User: An arginine on one of the target's helices lies amid the hydrophobic and charged side chains of this site. The target is a sigma factor-like helix-turn-helix DNA-binding protein from Bacillaceae, and the binder is an 85-residue minibinder.

Target: MNYENKMTRDDAIFYLDMIGSSRSPNQKHKIGELKPYYKILGERNSDDFRRFIRIYTEMKHLLTDKEQFILNEIYGVNKEREKLKTIGKMLNVGPERIRQIGTKAEYKIARIISEKLKDSTIENC

Starting binder: GPMSEYEKELYEIVAIMFDLDPSSLTVDIFRELMREFLAENPEVAAAAGSASAGENTDEIFKIVATNEKLFEKFLSVVGKWLEKQ

Modelled complex:
């Protein structure tokens, strides 16, 4: 009876748009542009930021503990966002390794979400 | 010299992603990193239809900024440079 919150279609699309995923049905983000979430990470009280973090938090269980730590720091979950170099120091790796892990984690979430969207795009009678 | 549209966009994106300011990621350093990238990926200059040395720089930056694999490879060049700072 008490199910976990299901991701709505609009929430899934919102997250895909914010990470600049080509898997979004909106396809607003062009390759090589800054991921839209960079515009909201400094606006921690905004509705968009709170929505982004809520949606991410509902999905982060799909990630390893290391991936969750890195994205939590990049996004600023419950604290100000951190620079890639600073995160790297925390984990004894370079900032490029942190960037790659974060990107792959976002891709993992995006793949799972897009598959769920295809299932939910089947019109329910 | 002044930056082209795609060069400026890519420079600004890289600065934001790596949290760098112009005192650390100068235009000269950014252009040196692009030259390093082109040395590692010579097919990009060929696709731009010119030598990498600068006659089609806007087309080179356009190709990098609009091709996901090349964009990621260029970001990797920048990130590895930052590790050496």
């Amino acid at each position: 009876m008490n199910y976990e919150n299901k991701m709505t279609r609009d929430d899934a699309i919102f997250y895909l748009d914010m990470i600049g995923s080509s898997r979004s049905p909106n396809q607003k983000h062009k390759i090589g542009e800054l991921k839209p979430y960079y515009k909201i990470l400094g606006e921690r009280n905004s509705d968009d930021f709170r929505r982004f973090i809520r949606i991410y938090t509902e999905m982060k269980h799909l990630l390893t503990d290391k991936e969750q730590f890195i994205l939590n720091e990049i996004y600023g979950v419950n604290k100000e966002r951190e620079k890639l170099k600073t995160i790297g120091k925390m984990l004894n790796v370079g900032p490029e390794r942190i960037r790659q892990i974060g990107t792959k984690a976002e891709y993992k979430i995006a793949r799972i979400i897009s598959e769920k969207l295809k299932d939910s795009t089947i019109e329910n009678c | 010299g002044p930056m082209s549209e795609y060069e400026k966009e890519l420079y600004e994106i890289v600065a934001i992603m790596f949290d760098l300011d112009p005192s650390s990621l100068t235009v000269d350093i950014f252009r040196e990193l692009m030259r390093e990238f082109l040395a590692e990926n010579p097919e990009v200059a060929a696709a731009a239809g010119s030598a990498s040395a600068g006659e089609n720089t806007d087309e080179i930056f356009k190709i990098v900024a609009t091709n996901e694999k090349l964009f990621e490879k260029f970001l990797s060049v920048v990130g590895k440079w930052l590790e050496k700072q």

How do they meet?

Advisor: Every structure and outcome here is a computed prediction, with no binding measured. That arginine, target Arg99, forms a salt bridge with binder Glu72 and touches binder Phe18 and Leu75. The binder's first and fifth helices supply most of the interface. Each step changes the parent sequence, meaning the best design so far, and is judged against it.

User: Is the target predicted to be bound less tightly after F18A+A65G?

Advisor: Yes, far less tightly. In the parent sequence, Phe18 on helix 1 rests against target Leu84 and Arg99, and Ala65 on helix 4 shares a backbone hydrogen bond with target Gly32. The variant has no reliable placement on the target. Losing the ring may leave a gap, and glycine may loosen its helix, but the two effects can't be separated.

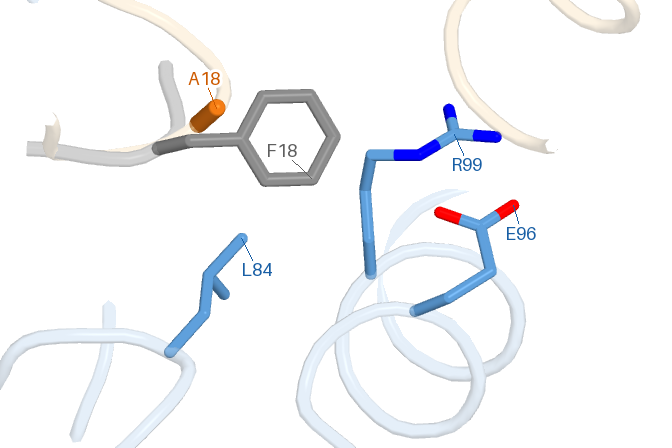
F18A overlaid on the parent sequence's pose near target Leu84, Glu96 and Arg99, with the old side chain gray, the new one orange and target residues blue. Throughout, dashed lines are the polar contacts of just the one model drawn; a bond that most other predictions lack is treated as absent in the text.

User: Does E72Q improve modelled binding over the parent sequence?

Advisor: No, predicted binding declines sharply. Glutamine is about the size of the binder's Glu72 but lacks the charge that pairs with target Arg99. The variant can't be positioned with confidence, which suggests that this salt bridge helps anchor helix 5.

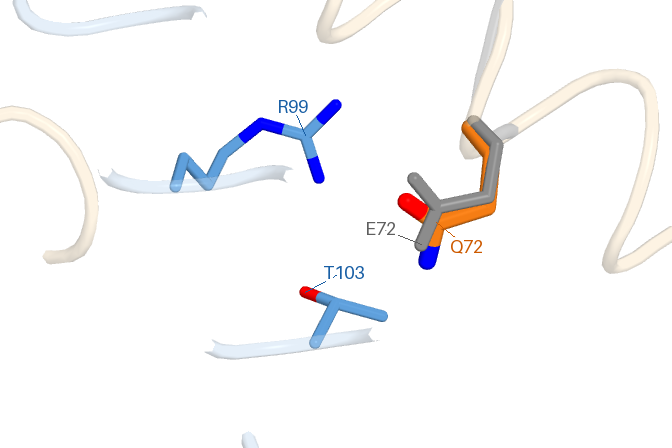
E72Q overlaid on the parent sequence's pose, beside target Arg99 and Thr103.

User: How does E9A+S76T stack up against the parent sequence?

Advisor: Ahead of it in predicted binding, so both changes carry forward. Binder Ser76, on helix 5, only grazes target Glu96, Arg99 and Gln100. Threonine hydrogen-bonds to that glutamate and glutamine and also lies against the glutamate, perhaps because its extra methyl steadies the hydroxyl. Binder position 9 has no lasting contact either way, though alanine could stabilize helix 1, so neither change gets sole credit.

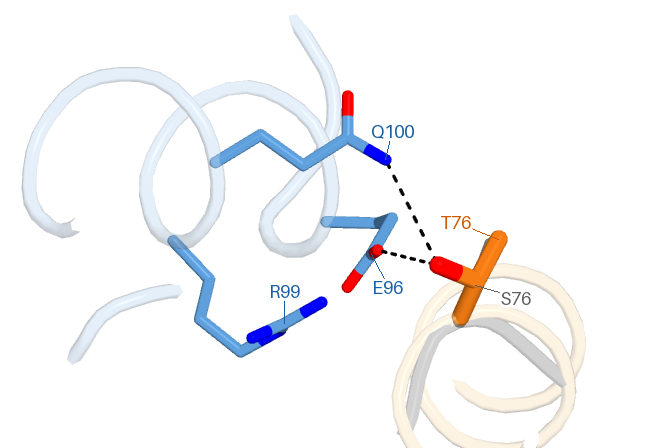
S76T with target Glu96, Arg99 and Gln100.

User: Would I13F be expected to bind more weakly or more strongly?

Advisor: More strongly, by the prediction, and it becomes the parent sequence. On helix 1, the binder's Ile13 touches target Glu33 and Leu34, whereas phenylalanine reaches target Lys35 and Tyr38, plausibly a good setting for a ring.

The wider interface shifts too. Binder Glu5 and Tyr6 meet target Ile31, and binder Met17 meets target Arg99. Binder Ile16, Ala65 and Glu68 let go of target Leu34, Gly32 and Ile31, respectively.

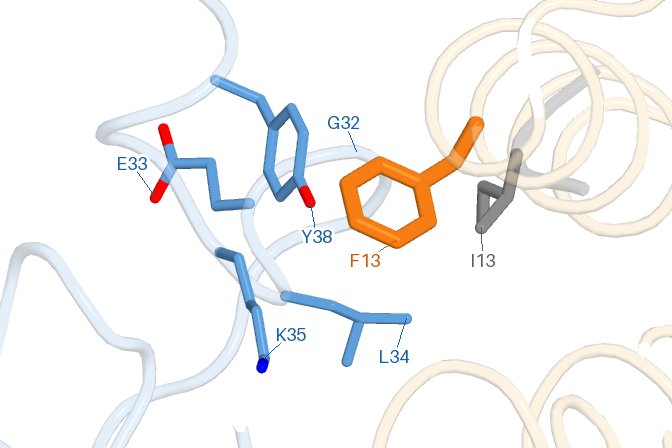
I13F with target Glu33, Leu34, Lys35 and Tyr38.

User: Quick check on F18D+E83M: gain, loss, or wash?

Advisor: A large predicted loss, with no dependable bound arrangement. Aspartate puts a charge where the binder's Phe18 covers target Leu84 and Arg99. Methionine replaces binder Glu83, which lies along target Gly94, Pro95 and Glu96 and hydrogen-bonds to the backbone of the last. Either mismatch could be responsible.

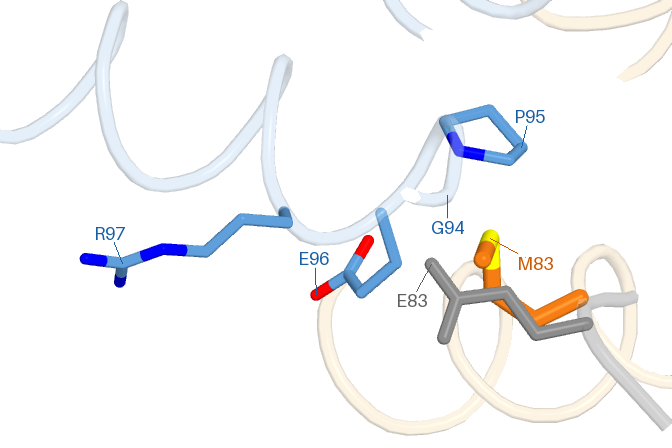
E83M overlaid on the parent sequence's pose, near target Gly94, Pro95, Glu96 and Arg97.

User: Does I16F loosen the predicted hold on the target?

Advisor: No, it tightens it, and the change is kept. Binder Ile16, on helix 1, touches only target Tyr38, while phenylalanine also extends to target Leu41 and Arg81. The broader coverage seems to outweigh binder Met17 losing contact with target Tyr38.

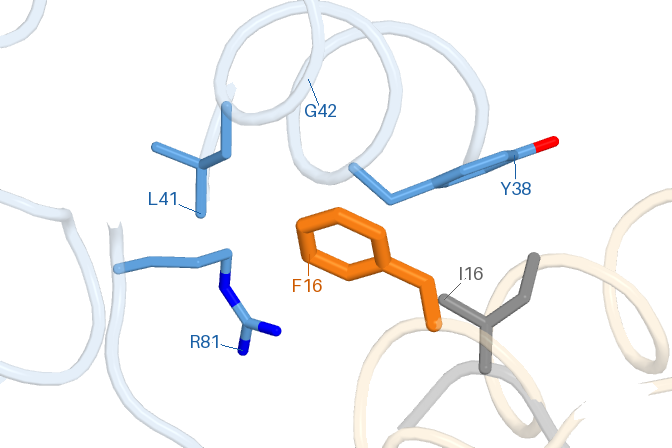
I16F with target Tyr38, Leu41, Gly42 and Arg81.

User: Compared with this new parent sequence, is F13L an improvement?

Advisor: No, computed binding declines. The binder's Phe13 now sits against target Tyr37 and Tyr38, and leucine settles instead on target Leu34, Lys35 and Tyr38. Binder Met17 trades target Leu84 and Arg99 for Lys35, and binder Phe18 also leaves that leucine, although binder Glu68 picks up target Ser21. The ring may help seat helix 1 as a whole.

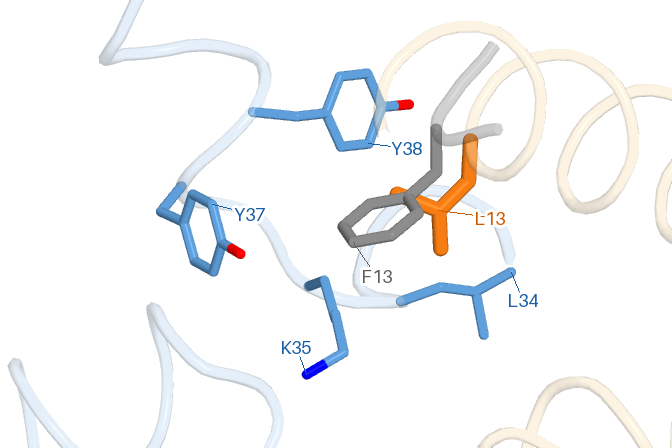
F13L with target Leu34, Lys35, Tyr37 and Tyr38.

User: Where does Y6N stand against the parent sequence?

Advisor: Behind it, as modelled. Tyr6, early in the binder's first helix, leans on Ile31 in a target loop. The shorter, polar asparagine keeps no stable contact, so the cost probably comes from uncovering that hydrophobic side chain.

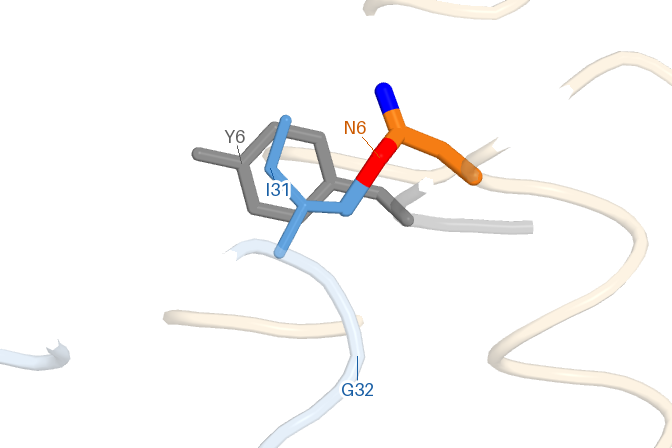
Y6N with target Ile31 and Gly32.

User: Should I expect weaker or stronger binding from M17W+E83N?

Advisor: Much weaker, according to the prediction. Binder Met17 lies on target Leu84 and Arg99, and tryptophan adds target Tyr37, Tyr38 and Ile74, but binder Phe18 loses target Leu84. Meanwhile, binder Asn83 only brushes target Pro95 and Glu96, without glutamate's hydrogen bond to the backbone. Crowding by tryptophan, the shorter reach of asparagine, or both could explain it. Extra contacts alone don't guarantee a better design.

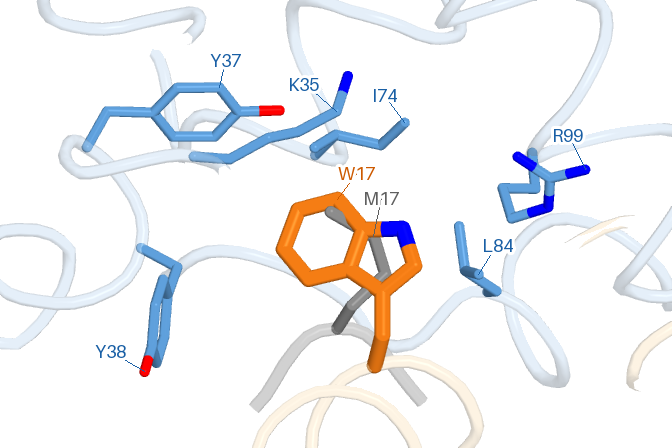
M17W with target Tyr37, Tyr38, Ile74, Leu84 and Arg99.

User: And M17Q alone: gain, loss, or wash?

Advisor: A predicted loss. Glutamine keeps target Arg99 but gives up target Leu84, which likely prefers methionine's nonpolar end. Binder Glu72 is no longer close to the like charge of target Glu96, but any relief is apparently too little to compensate.

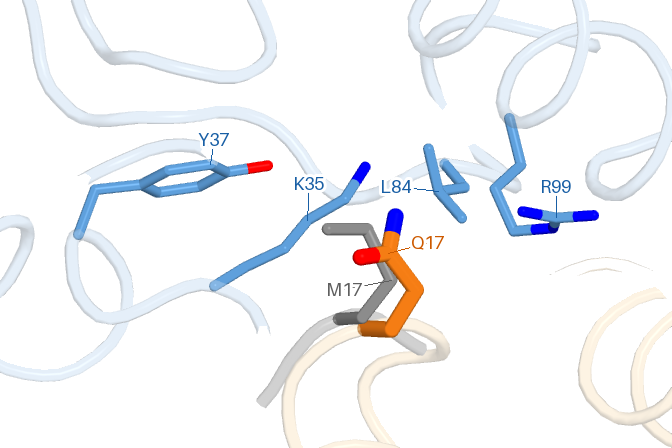
M17Q with target Lys35, Tyr37, Leu84 and Arg99.

User: Is the target held less tightly in the model after L75Y?

Advisor: Yes, predicted binding is looser. At this helix 5 position, both leucine and tyrosine rest on target Arg99. With tyrosine, however, binder Met17 loses target Leu84 and Arg99, so the bulkier side chain may disturb the packing around the arginine.

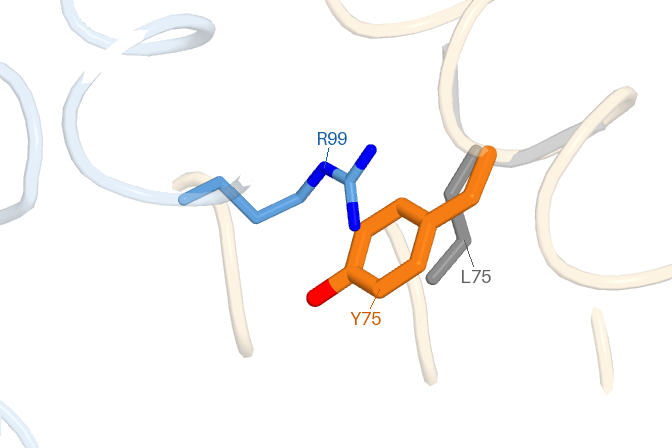
L75Y with target Arg99.

User: Does the E68Q version improve on the parent sequence?

Advisor: No, predicted binding is on a par, and Glu68 stays. This binder glutamate on helix 5 hydrogen-bonds to target Ser22 and touches target Tyr107. Glutamine leaves the serine and hydrogen-bonds to the tyrosine, while binder Leu82 gains target Pro95. It looks like an even trade that doesn't depend on the charge.

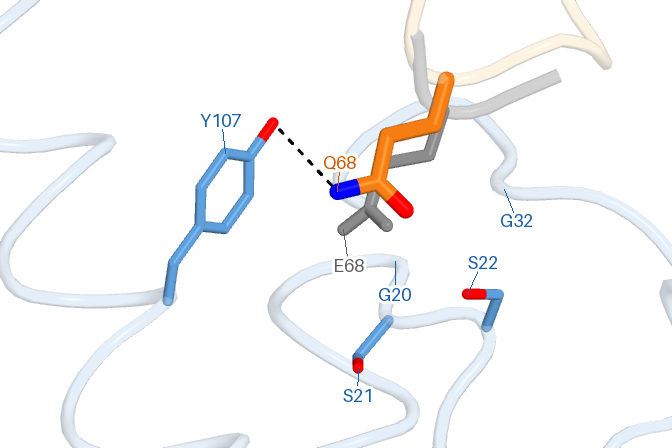
E68Q with target Ser21, Ser22 and Tyr107.

User: How does D19Y compare with the parent sequence?

Advisor: Far behind it in modelled binding. Asp19, in the loop after the binder's first helix, forms a salt bridge with target Lys83. Tyrosine spreads over target Arg81, Glu82 and Lys83 but can't pair charges, and the added surface seems a poor substitute.

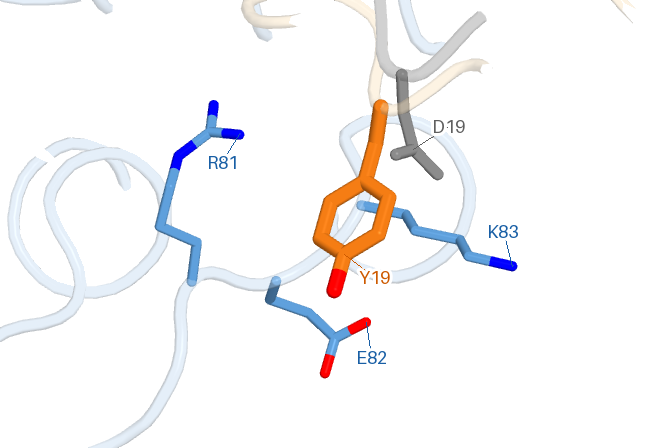
D19Y with target Arg81, Glu82 and Lys83.

User: Would K62M come out weaker or stronger?

Advisor: Probably neither, as the predictions are roughly equal, and the parent sequence keeps Lys62. Neither lysine nor methionine makes a persistent target contact from this spot on helix 4, which likely explains the tolerance.

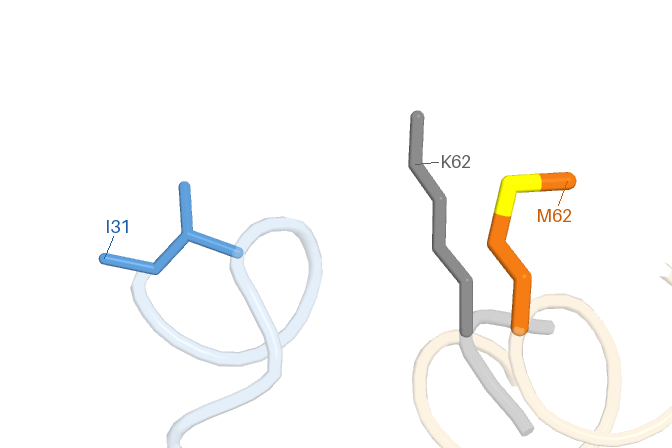
K62M with target Ile31.

User: Is Y6E a gain, a loss, or a wash?

Advisor: A computed loss. Glutamate fails to hold the tyrosine's contact with target Ile31, and binder Phe18 also slips off target Leu84. As with asparagine, a polar side chain seems ill suited to facing isoleucine.

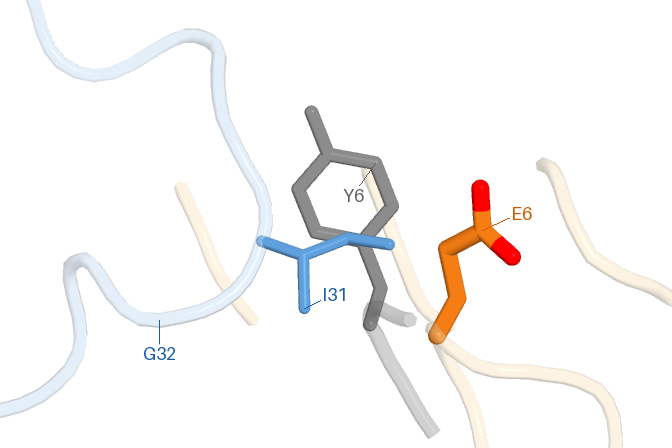
Y6E with target Ile31 and Gly32.

User: Is binding expected to be less tight after E12M+F18V?

Advisor: Yes, by a wide margin. Binder Glu12 hydrogen-bonds to target Tyr38, whereas methionine finds no regular partner. Valine scarcely reaches target Leu84 and Arg99, which the phenylalanine covers, and binder Met17 loses both as well. Each change removes an interaction from helix 1, so their shares of the loss are unknown.

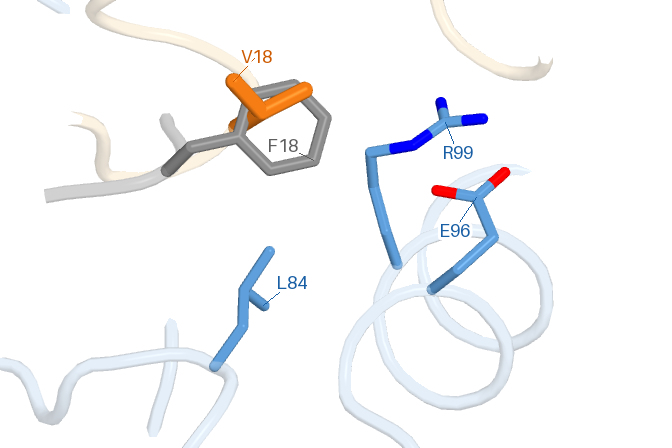
F18V with target Leu84, Glu96 and Arg99.

User: Does Y6Q give better predicted binding than the parent sequence?

Advisor: No, it declines. Glutamine still touches target Ile31, so the contacts alone don't explain the drop. Taken with asparagine and glutamate, it suggests that tyrosine's broad ring offers something these smaller polar side chains lack.

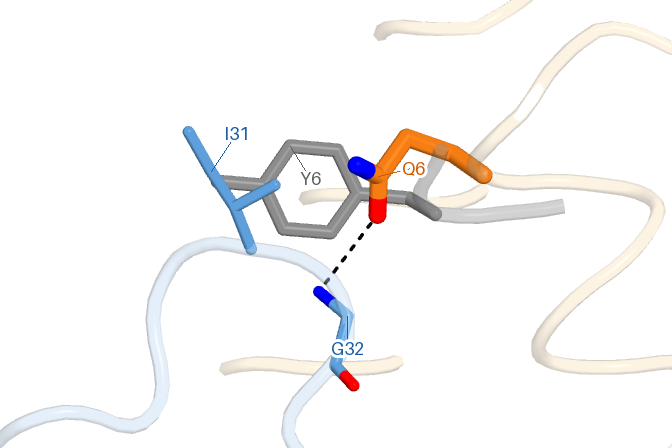
Y6Q with target Ile31 and Gly32.

User: How does M17E measure up?

Advisor: It falls behind the parent sequence in the prediction. Glutamate touches target Arg99 without forming a salt bridge, and the contact with target Leu84 disappears. That echoes glutamine and suggests that a nearby arginine isn't enough to make a position suit an acid.

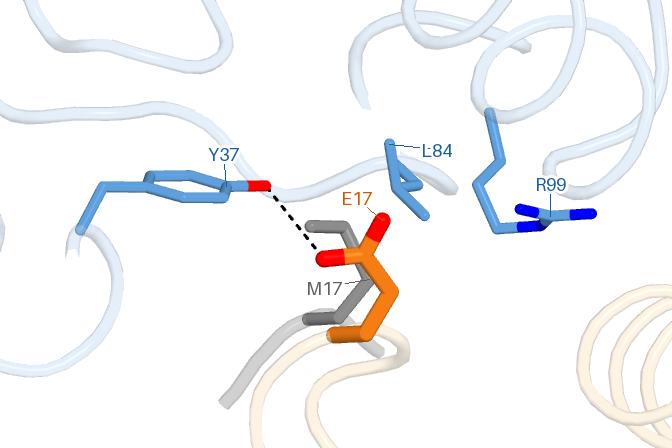
M17E with target Tyr37, Leu84 and Arg99.

User: Which design is best overall?

Advisor: The one carrying E9A+I13F+I16F+S76T, which is predicted to bind far better than the start and has a confidently modelled interface.

Its sequence: GPMSEYEKALYEFVAFMFDLDPSSLTVDIFRELMREFLAENPEVAAAAGSASAGENTDEIFKIVATNEKLFEKFLTVVGKWLEKQ

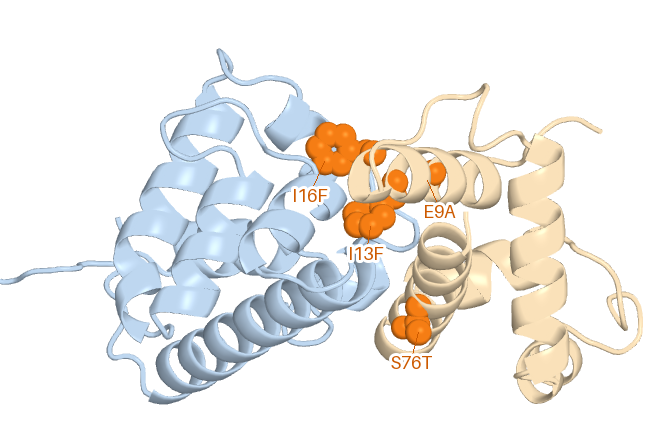
The whole final complex, with the target pale blue, the binder pale orange and the side chains that differ from the start as orange spheres.

User: What does this target want from a binder?

Advisor: The predictions favor an aromatic face on binder helix 1, with Tyr6 on target Ile31, Phe13 on target Tyr37 and Tyr38, and Phe16 across target Tyr38, Leu41 and Arg81. Around target Leu84 and Arg99, they favor the binder's nonpolar Met17, with binder Leu75 flanking the arginine. They also favor acids where salt bridges form, binder Asp19 with target Lys83 and binder Glu72 with target Arg99.

The binder's Phe18 and its hydrogen-bonding Glu12, Thr76 and Glu83 look worth keeping, though each is changed only in a pair. Binder positions 62 and 68 tolerate the replacements tried.

The predictions disfavor removing either salt bridge, smaller polar residues at binder position 6, glutamine or glutamate at 17, aliphatic side chains in place of the rings at 13 and 16, and tyrosine at 19 or 75.